Client: My target is an IrrE N-terminal-like domain-containing protein from Eubacteriales: MTNLEHLLELARHEKIMLLYQKLRNCSRDKLLGLYVWDPVAPCIILDESLHHNERLHTCVLAEELGHHFSGIRRNFMITSPGQDRITVSKDETGAMRWATDYLVPDAELMYAVSKLKLRSCWELAEHFQVTQFFMWRKLGFLRTCFRNTGIKVRSRDIFTVEMVPCMEIPAGMAR

The starting binder is a nanobody: QVQLQESGGGLVQPGGSLRLSCAASGTISRFFNYGWYRQAPGKERELVASINFRDTTTYAESVEGRFTISRDNVKNTLYLQMNSLKPEDTAMYYCRDYRSQSWGQGTQVTVSS

Predicted starting complex, target first:
Amino acid sequence: MTNLEHLLELARHEKIMLLYQKLRNCSRDKLLGLYVWDPVAPCIILDESLHHNERLHTCVLAEELGHHFSGIRRNFMITSPGQDRITVSKDETGAMRWATDYLVPDAELMYAVSKLKLRSCWELAEHFQVTQFFMWRKLGFLRTCFRNTGIKVRSRDIFTVEMVPCMEIPAGMAR
Amino acid sequence: QVQLQESGGGLVQPGGSLRLSCAASGTISRFFNYGWYRQAPGKERELVASINFRDTTTYAESVEGRFTISRDNVKNTLYLQMNSLKPEDTAMYYCRDYRSQSWGQGTQVTVSS
Repeated sequence: MTNLEHLLELARHEKIMLLYQKLRNCSRDKLLGLYVWDPVAPCIILDESLHHNERLHTCVLAEELGHHFSGIRRNFMITSPGQDRITVSKDETGAMRWATDYLVPDAELMYAVSKLKLRSCWELAEHFQVTQFFMWRKLGFLRTCFRNTGIKVRSRDIFTVEMVPCMEIPAGMAR
Repeated sequence: QVQLQESGGGLVQPGGSLRLSCAASGTISRFFNYGWYRQAPGKERELVASINFRDTTTYAESVEGRFTISRDNVKNTLYLQMNSLKPEDTAMYYCRDYRSQSWGQGTQVTVSS
């Protein structure tokens, strides 16, 4: 089973309704997914274009599941614009942290760097079958975690991984 | 709300075996990632073994071939089978459910003659 198939099974297990639609752009950034919390029927809505990019599809679905599991229930609450921005930013970081921890577990990442000797973000992204942007976010979270948890000795190699800025995403890959 | 409780630690002679258990208040599930860590006195906590949602297992080099991580979704239990124990394996052992980012209380393993 692929990562995507596993995530689809997880969504079904969690009784999350999954819908595909043509999502409208709210600005220059294309909206690829959203999570709509509901006590009875939570819903994930994904953009139809994801059907043609399995790796991006996987990463976007994982992030929406991250909203589900990170526990903030805000999707139908109307709040002030300033409060919404602050809360949304916090929610997106938590969701991305969950998603990157899920698809790229710390143990497997440390193994890939230390034993398999993968030395760049793009090599790791290929190994874990995720987008380079997704892997770049994981590496950022992990380095912050190292400072806070004291898991340094087995993780020193993570600081040697070459991190290419996400602004250089390969042609044909959406963010 | 997953709470984890480790058990199965104890005093054992070199070359002996122990099986650690981690019981969850929620479900140990094939959909999630789990791991075992250990911390010896005066040392940093280190990864011992992990199992992911694909049943892929990963081991620290120091325990590879001697330790086996597994899960039983029916009994809601994560296991660490530890064989050929060495004095260097003496540590507090912790299980982790990566959903919650929190740690359990731990179970002590002491390997001495």

Where do they meet?

Consultant: Every structure and effect described here is computed, not measured. Numbering is sequential along each chain, with no antibody scheme.

The site is mostly helical. It includes target Asn3, His6, Glu9, Leu10 and His13 near the N-terminus, Phe69, and several residues from Trp98 to Lys115. The binder meets it mainly with Arg30, Phe31, Phe32 and Asn33 in its CDR1 loop and Asn52, Phe53, Arg54 and Thr58 in CDR2, along with some framework residues.

Client: Is binding preserved in the F53I variant?

Consultant: No, predicted binding is greatly reduced. Binder Phe53 rests its ring against target His6, Tyr102 and Leu103, whereas the isoleucine variant has no reliable placement. Isoleucine is also hydrophobic, but its branched shape probably cannot substitute for a flat ring.

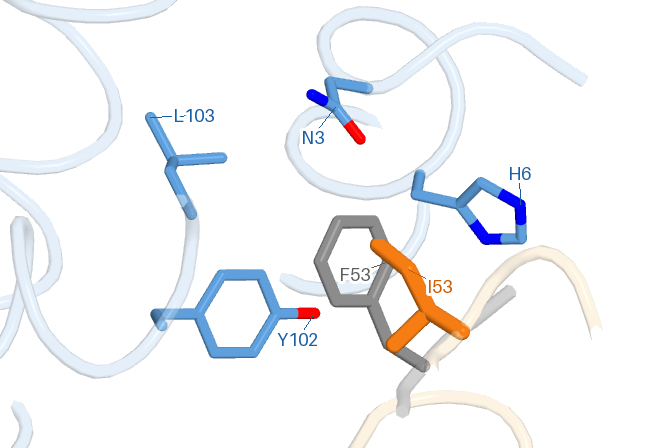
F53I is shown with the old side chain gray, the new one orange, and target Asn3, His6, Tyr102 and Leu103 blue. In every panel, a dashed line is a polar contact in that particular model; the description keeps to bonds found in a majority of the models.

Client: Could F53Y boost binding?

Consultant: No, binding is predicted to stay about level. Tyrosine keeps the ring and its contacts, and adds a hydrogen bond to target Asn3. That bond may only repay the cost of taking a hydroxyl out of water. The binder keeps Phe53.

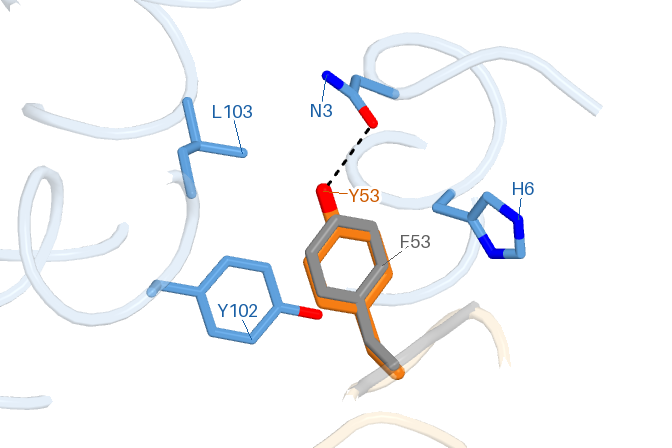
F53Y appears among target Asn3, His6, Tyr102 and Leu103.

Client: Does F53L reduce affinity?

Consultant: Yes, it sharply reduces predicted affinity. As with isoleucine, no dependable bound arrangement emerges. Since tyrosine is tolerated and both aliphatic replacements fare badly, the patch formed by target His6, Tyr102 and Leu103 seems to prefer an aromatic partner.

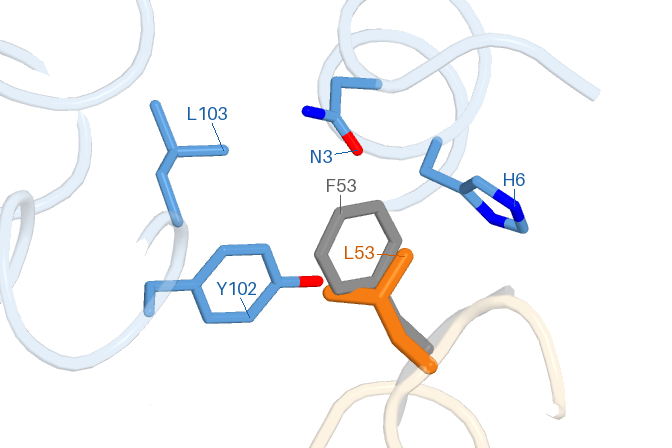
F53L is drawn beside target Asn3, His6, Tyr102 and Leu103.

Client: Does F31R/F32W tend to improve or spoil binding?

Consultant: It seems to do neither in the predictions. In CDR1, Arg31 retains Phe31's packing against target Leu10 and His13 and its backbone hydrogen bond to Tyr102, but loses the contact with Glu9. Binder Trp32 still meets target Leu10 and Phe69, and its larger ring system also reaches Trp98 and Tyr102. A gain may offset a loss, or both replacements may be neutral. Neither is carried forward.

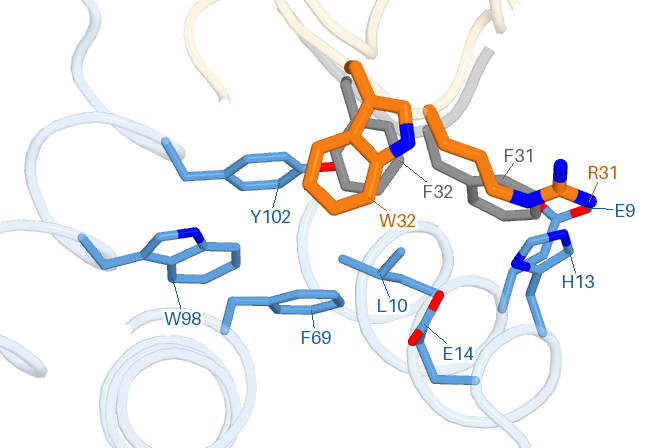
F31R/F32W is shown with target Glu9, Leu10, His13, Phe69, Trp98 and Tyr102.

Client: If the binder acquires N52R, which way does binding move?

Consultant: Steeply downward, by prediction. Binder Asn52 lies against target Glu108 and hydrogen-bonds to it. Arginine looks like a natural partner for that acid, yet the variant cannot be placed with confidence. Its long side chain may simply lack room in this part of CDR2.

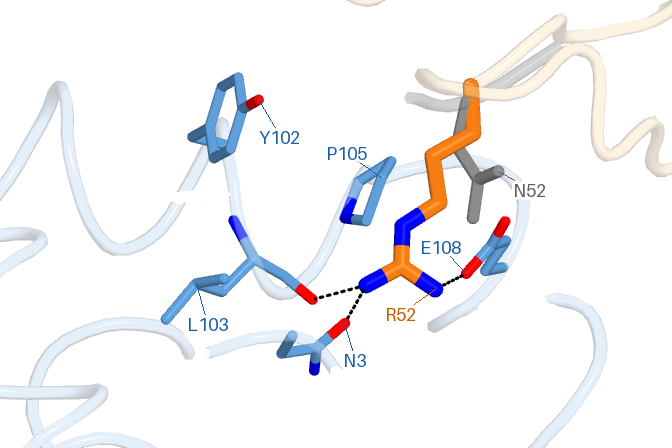
N52R appears near target Asn3, Tyr102, Leu103, Pro105 and Glu108.

Client: Would you expect T56I/Q101G to loosen the binder's hold?

Consultant: No, the modelled hold tightens, making this the best design so far. In CDR2, Thr56 has no consistent contact, while Ile56 grazes target Glu108. In CDR3, Gln101 brushes target Asp101, and glycine gives up that touch. Such faint contacts do not explain the gain, and neither replacement can be credited alone. Both are carried forward.

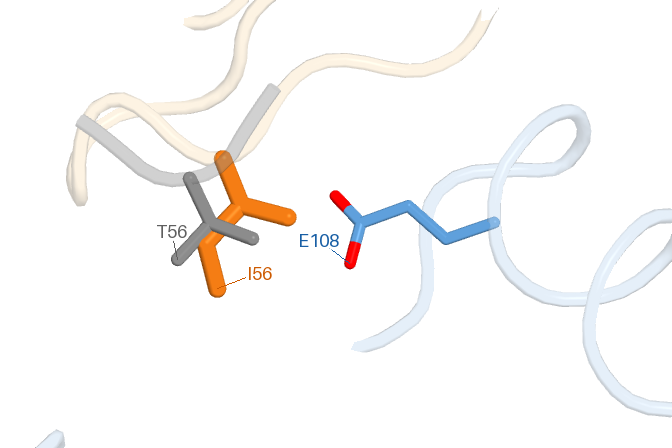
T56I is drawn next to target Glu108.

Client: Is binding preserved when I28L/F53D is added?

Consultant: No, it is predicted to fall a long way, and the binder's position becomes uncertain. Ile28 in CDR1 has no lasting target contact to lose. At binder position 53, a small charged group replaces the ring facing target His6, Tyr102 and Leu103. The earlier variants make F53D the likelier cause, though this pair does not isolate it.

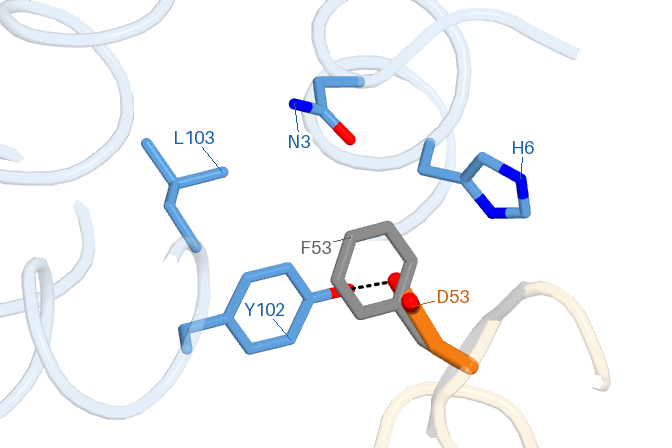
F53D is shown among target Asn3, His6, Tyr102 and Leu103.

Client: Could F32L strengthen binding?

Consultant: No, expected binding is much weaker. Binder Phe32 nestles against target Leu10 and Phe69, while leucine holds no steady contact and the binder shifts. Binder Glu64 gains a salt bridge to target Lys115 and binder Arg99 settles against target Trp98, but binder Thr58 leaves target Ala107. The new contacts apparently cannot make up for the missing ring.

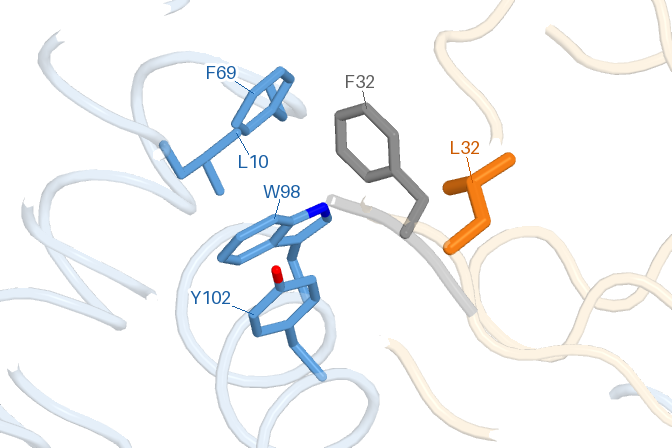
F32L appears with target Leu10, Phe69, Trp98 and Tyr102.

Client: Does I28F/F32V lower affinity?

Consultant: Yes, computed affinity drops. Binder Phe28, like the isoleucine before it, finds no regular partner, and Val32 loses the packing on target Leu10 and Phe69. The salt bridge from binder Glu64 to target Lys115 appears here too, without rescuing the variant. Valine is probably too short, consistent with the leucine result, although I28F may also play a part.

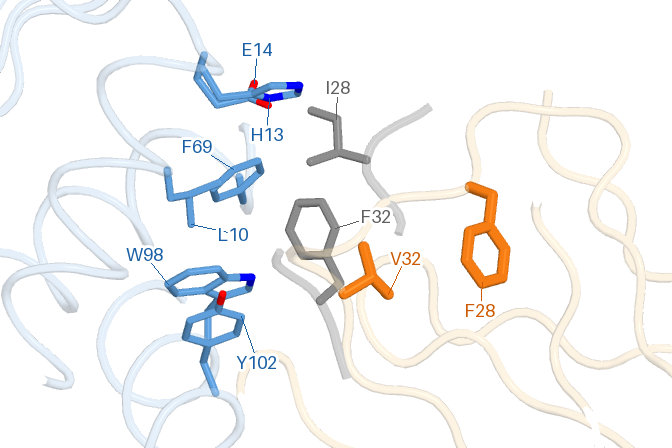
I28F/F32V is drawn with target Leu10, His13, Glu14, Phe69, Trp98 and Tyr102.

Client: Does R99N tend to help or harm binding?

Consultant: It tends to help, the predictions say. In CDR3, Arg99 only skims target Trp98, whereas Asn99 hydrogen-bonds to it. A short amide plausibly presents its polar group more precisely than a long, flexible arginine. R99N joins T56I/Q101G in the best design so far.

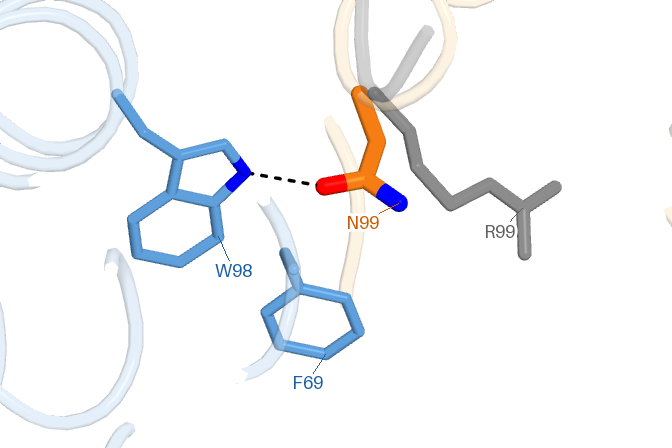
R99N is shown beside target Phe69 and Trp98.

Client: Suppose that design acquires R54N/N99V. Where does binding go?

Consultant: Far downward, in the predictions. In CDR2, Asn54 keeps Arg54's hydrogen bond to target Asn3 but loses its packing against His6. Binder Val99 makes a backbone hydrogen bond to target Trp98 and lies against Trp98 and Tyr102.

That looks attractive locally, but the whole binder moves. Its Ile28 and Thr58 pick up target Phe69 and Tyr111, respectively, while its Phe32 leaves target Leu10 and Phe69 and its Glu61 loses a salt bridge to target Lys115. Dislodging Phe32 may be the main cost, though which replacement causes it is unclear.

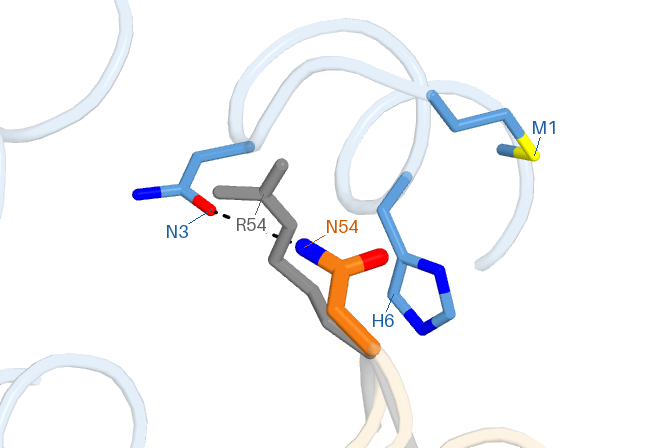
R54N appears near target Met1, Asn3 and His6.

Client: Would you expect N52D to loosen the hold?

Consultant: No, it is predicted to tighten it. Binder Asp52 still lies against target Glu108, but trades asparagine's hydrogen bond for two negative charges close together, which is normally unfavorable. The neighbors may explain the gain. Binder Arg54 now forms a salt bridge with target Glu108 and a hydrogen bond to the backbone of target Leu103, and binder Ile56 packs against that same glutamate. Aspartate, about the size of asparagine, may help orient the arginine. N52D is kept in the best design so far.

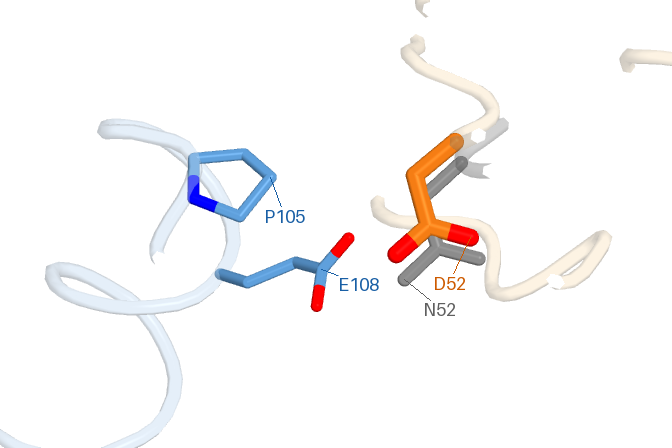
N52D is drawn with target Pro105 and Glu108.

Client: Is binding preserved with D52L?

Consultant: No, modelled binding is greatly reduced. Leucine removes the like charge beside target Glu108, yet yields no trustworthy complex. Taken with the arginine variant, this suggests that binder position 52 needs a small polar side chain.

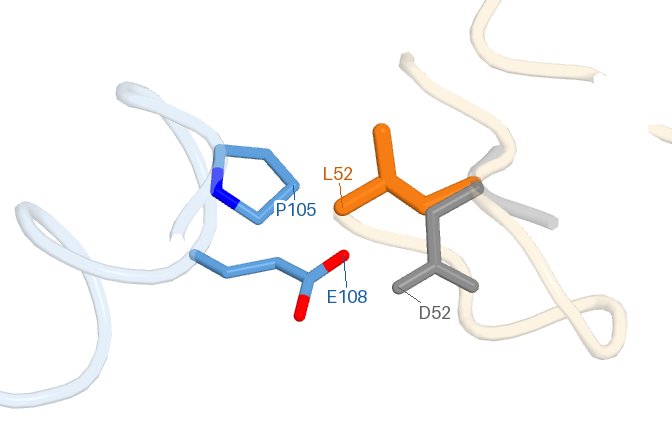
The D52L variant is laid onto the earlier design's pose, beside target Pro105 and Glu108.

Client: Could R30K boost binding?

Consultant: No, expected binding stays about level. In CDR1, Arg30 forms a salt bridge with target Glu9, which lysine only just reaches. That bridge therefore seems to contribute little, perhaps because water competes for both charges. Arg30 stays.

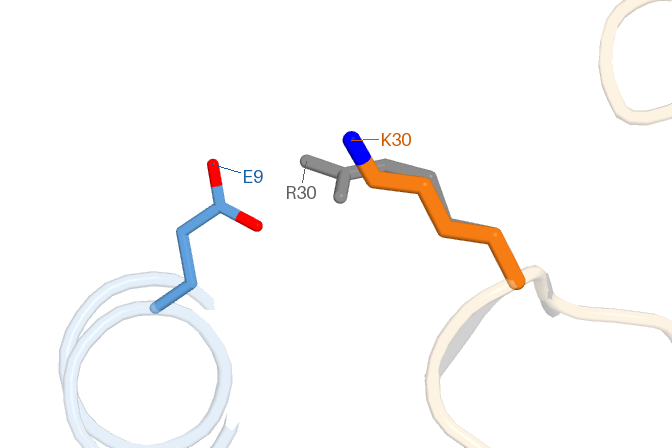
R30K is shown next to target Glu9.

Client: Does N33T/D52N reduce affinity?

Consultant: Yes, predicted affinity falls steeply. Binder Asn33 hydrogen-bonds to the backbone of target Tyr102, whereas Thr33 merely grazes target Pro105. Binder Asn52 regains its hydrogen bond to target Glu108, but the binder shifts: its Phe53 and Arg54 lose target Leu103, and its Ile56 no longer packs against target Glu108. Undoing N52D probably accounts for part of the drop, and the lost backbone bond may add to it, but N33T is never seen alone.

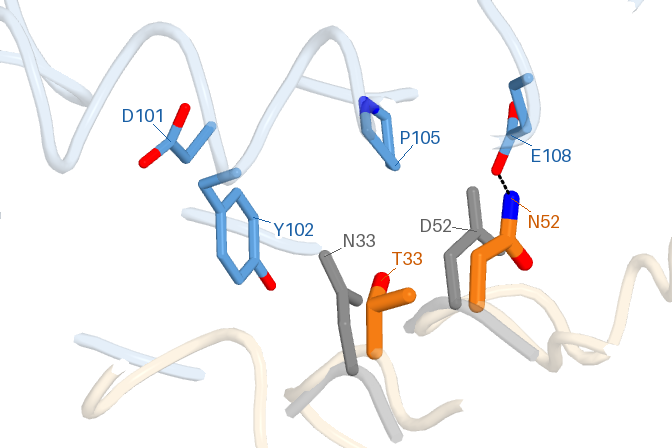
N33T/D52N appears with target Asp101, Tyr102, Pro105 and Glu108.

Client: Does F31L tend to improve or spoil binding?

Consultant: It is predicted to spoil it badly. Binder Phe31 spans target Glu9, Leu10 and His13 and makes a backbone hydrogen bond to Tyr102. With leucine, no convincing placement remains. Arginine is tolerated here, at least alongside F32W, so reach and a flat end group may matter more than hydrophobicity.

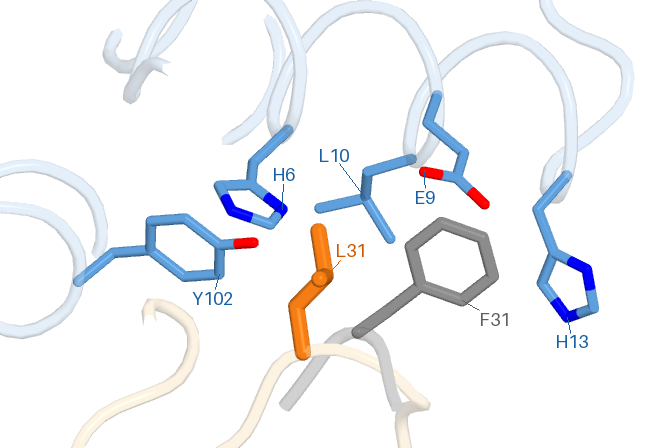
F31L is drawn among target His6, Glu9, Leu10, His13 and Tyr102.

Client: Which design comes out best overall?

Consultant: The one carrying N52D/T56I/R99N/Q101G: QVQLQESGGGLVQPGGSLRLSCAASGTISRFFNYGWYRQAPGKERELVASIDFRDITTYAESVEGRFTISRDNVKNTLYLQMNSLKPEDTAMYYCRDYNSGSWGQGTQVTVSS

Its predicted binding is far better than the starting design's, and its interface is modelled with confidence, though whether it really binds is unknown.

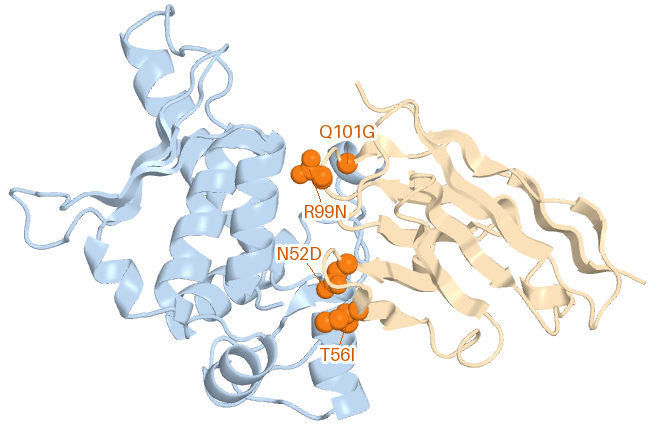
The whole final complex is shown with the target pale blue, the binder pale orange, and side chains that differ from the start as orange spheres.

Client: What does this target want from a binder?

Consultant: The predictions favor broad, flat side chains at three binder positions: Phe31 against target Glu9, Leu10 and His13; Phe32 against target Leu10 and Phe69; and phenylalanine or tyrosine at 53 against target His6, Tyr102 and Leu103.

Around those rings, they favor polar partners: binder Asn33 at the backbone of target Tyr102, binder Asn99 at target Trp98, and binder Asp52 with Arg54 at target Glu108. The binder's Ile56 and Gly101 are supported only as a pair, and its position 30 accepts arginine or lysine.

They argue against swapping the rings for smaller aliphatic side chains, or putting bulkier residues such as arginine or leucine at 52. Near target Glu108, size and the arrangement of neighboring side chains appear to be better guides than charge alone.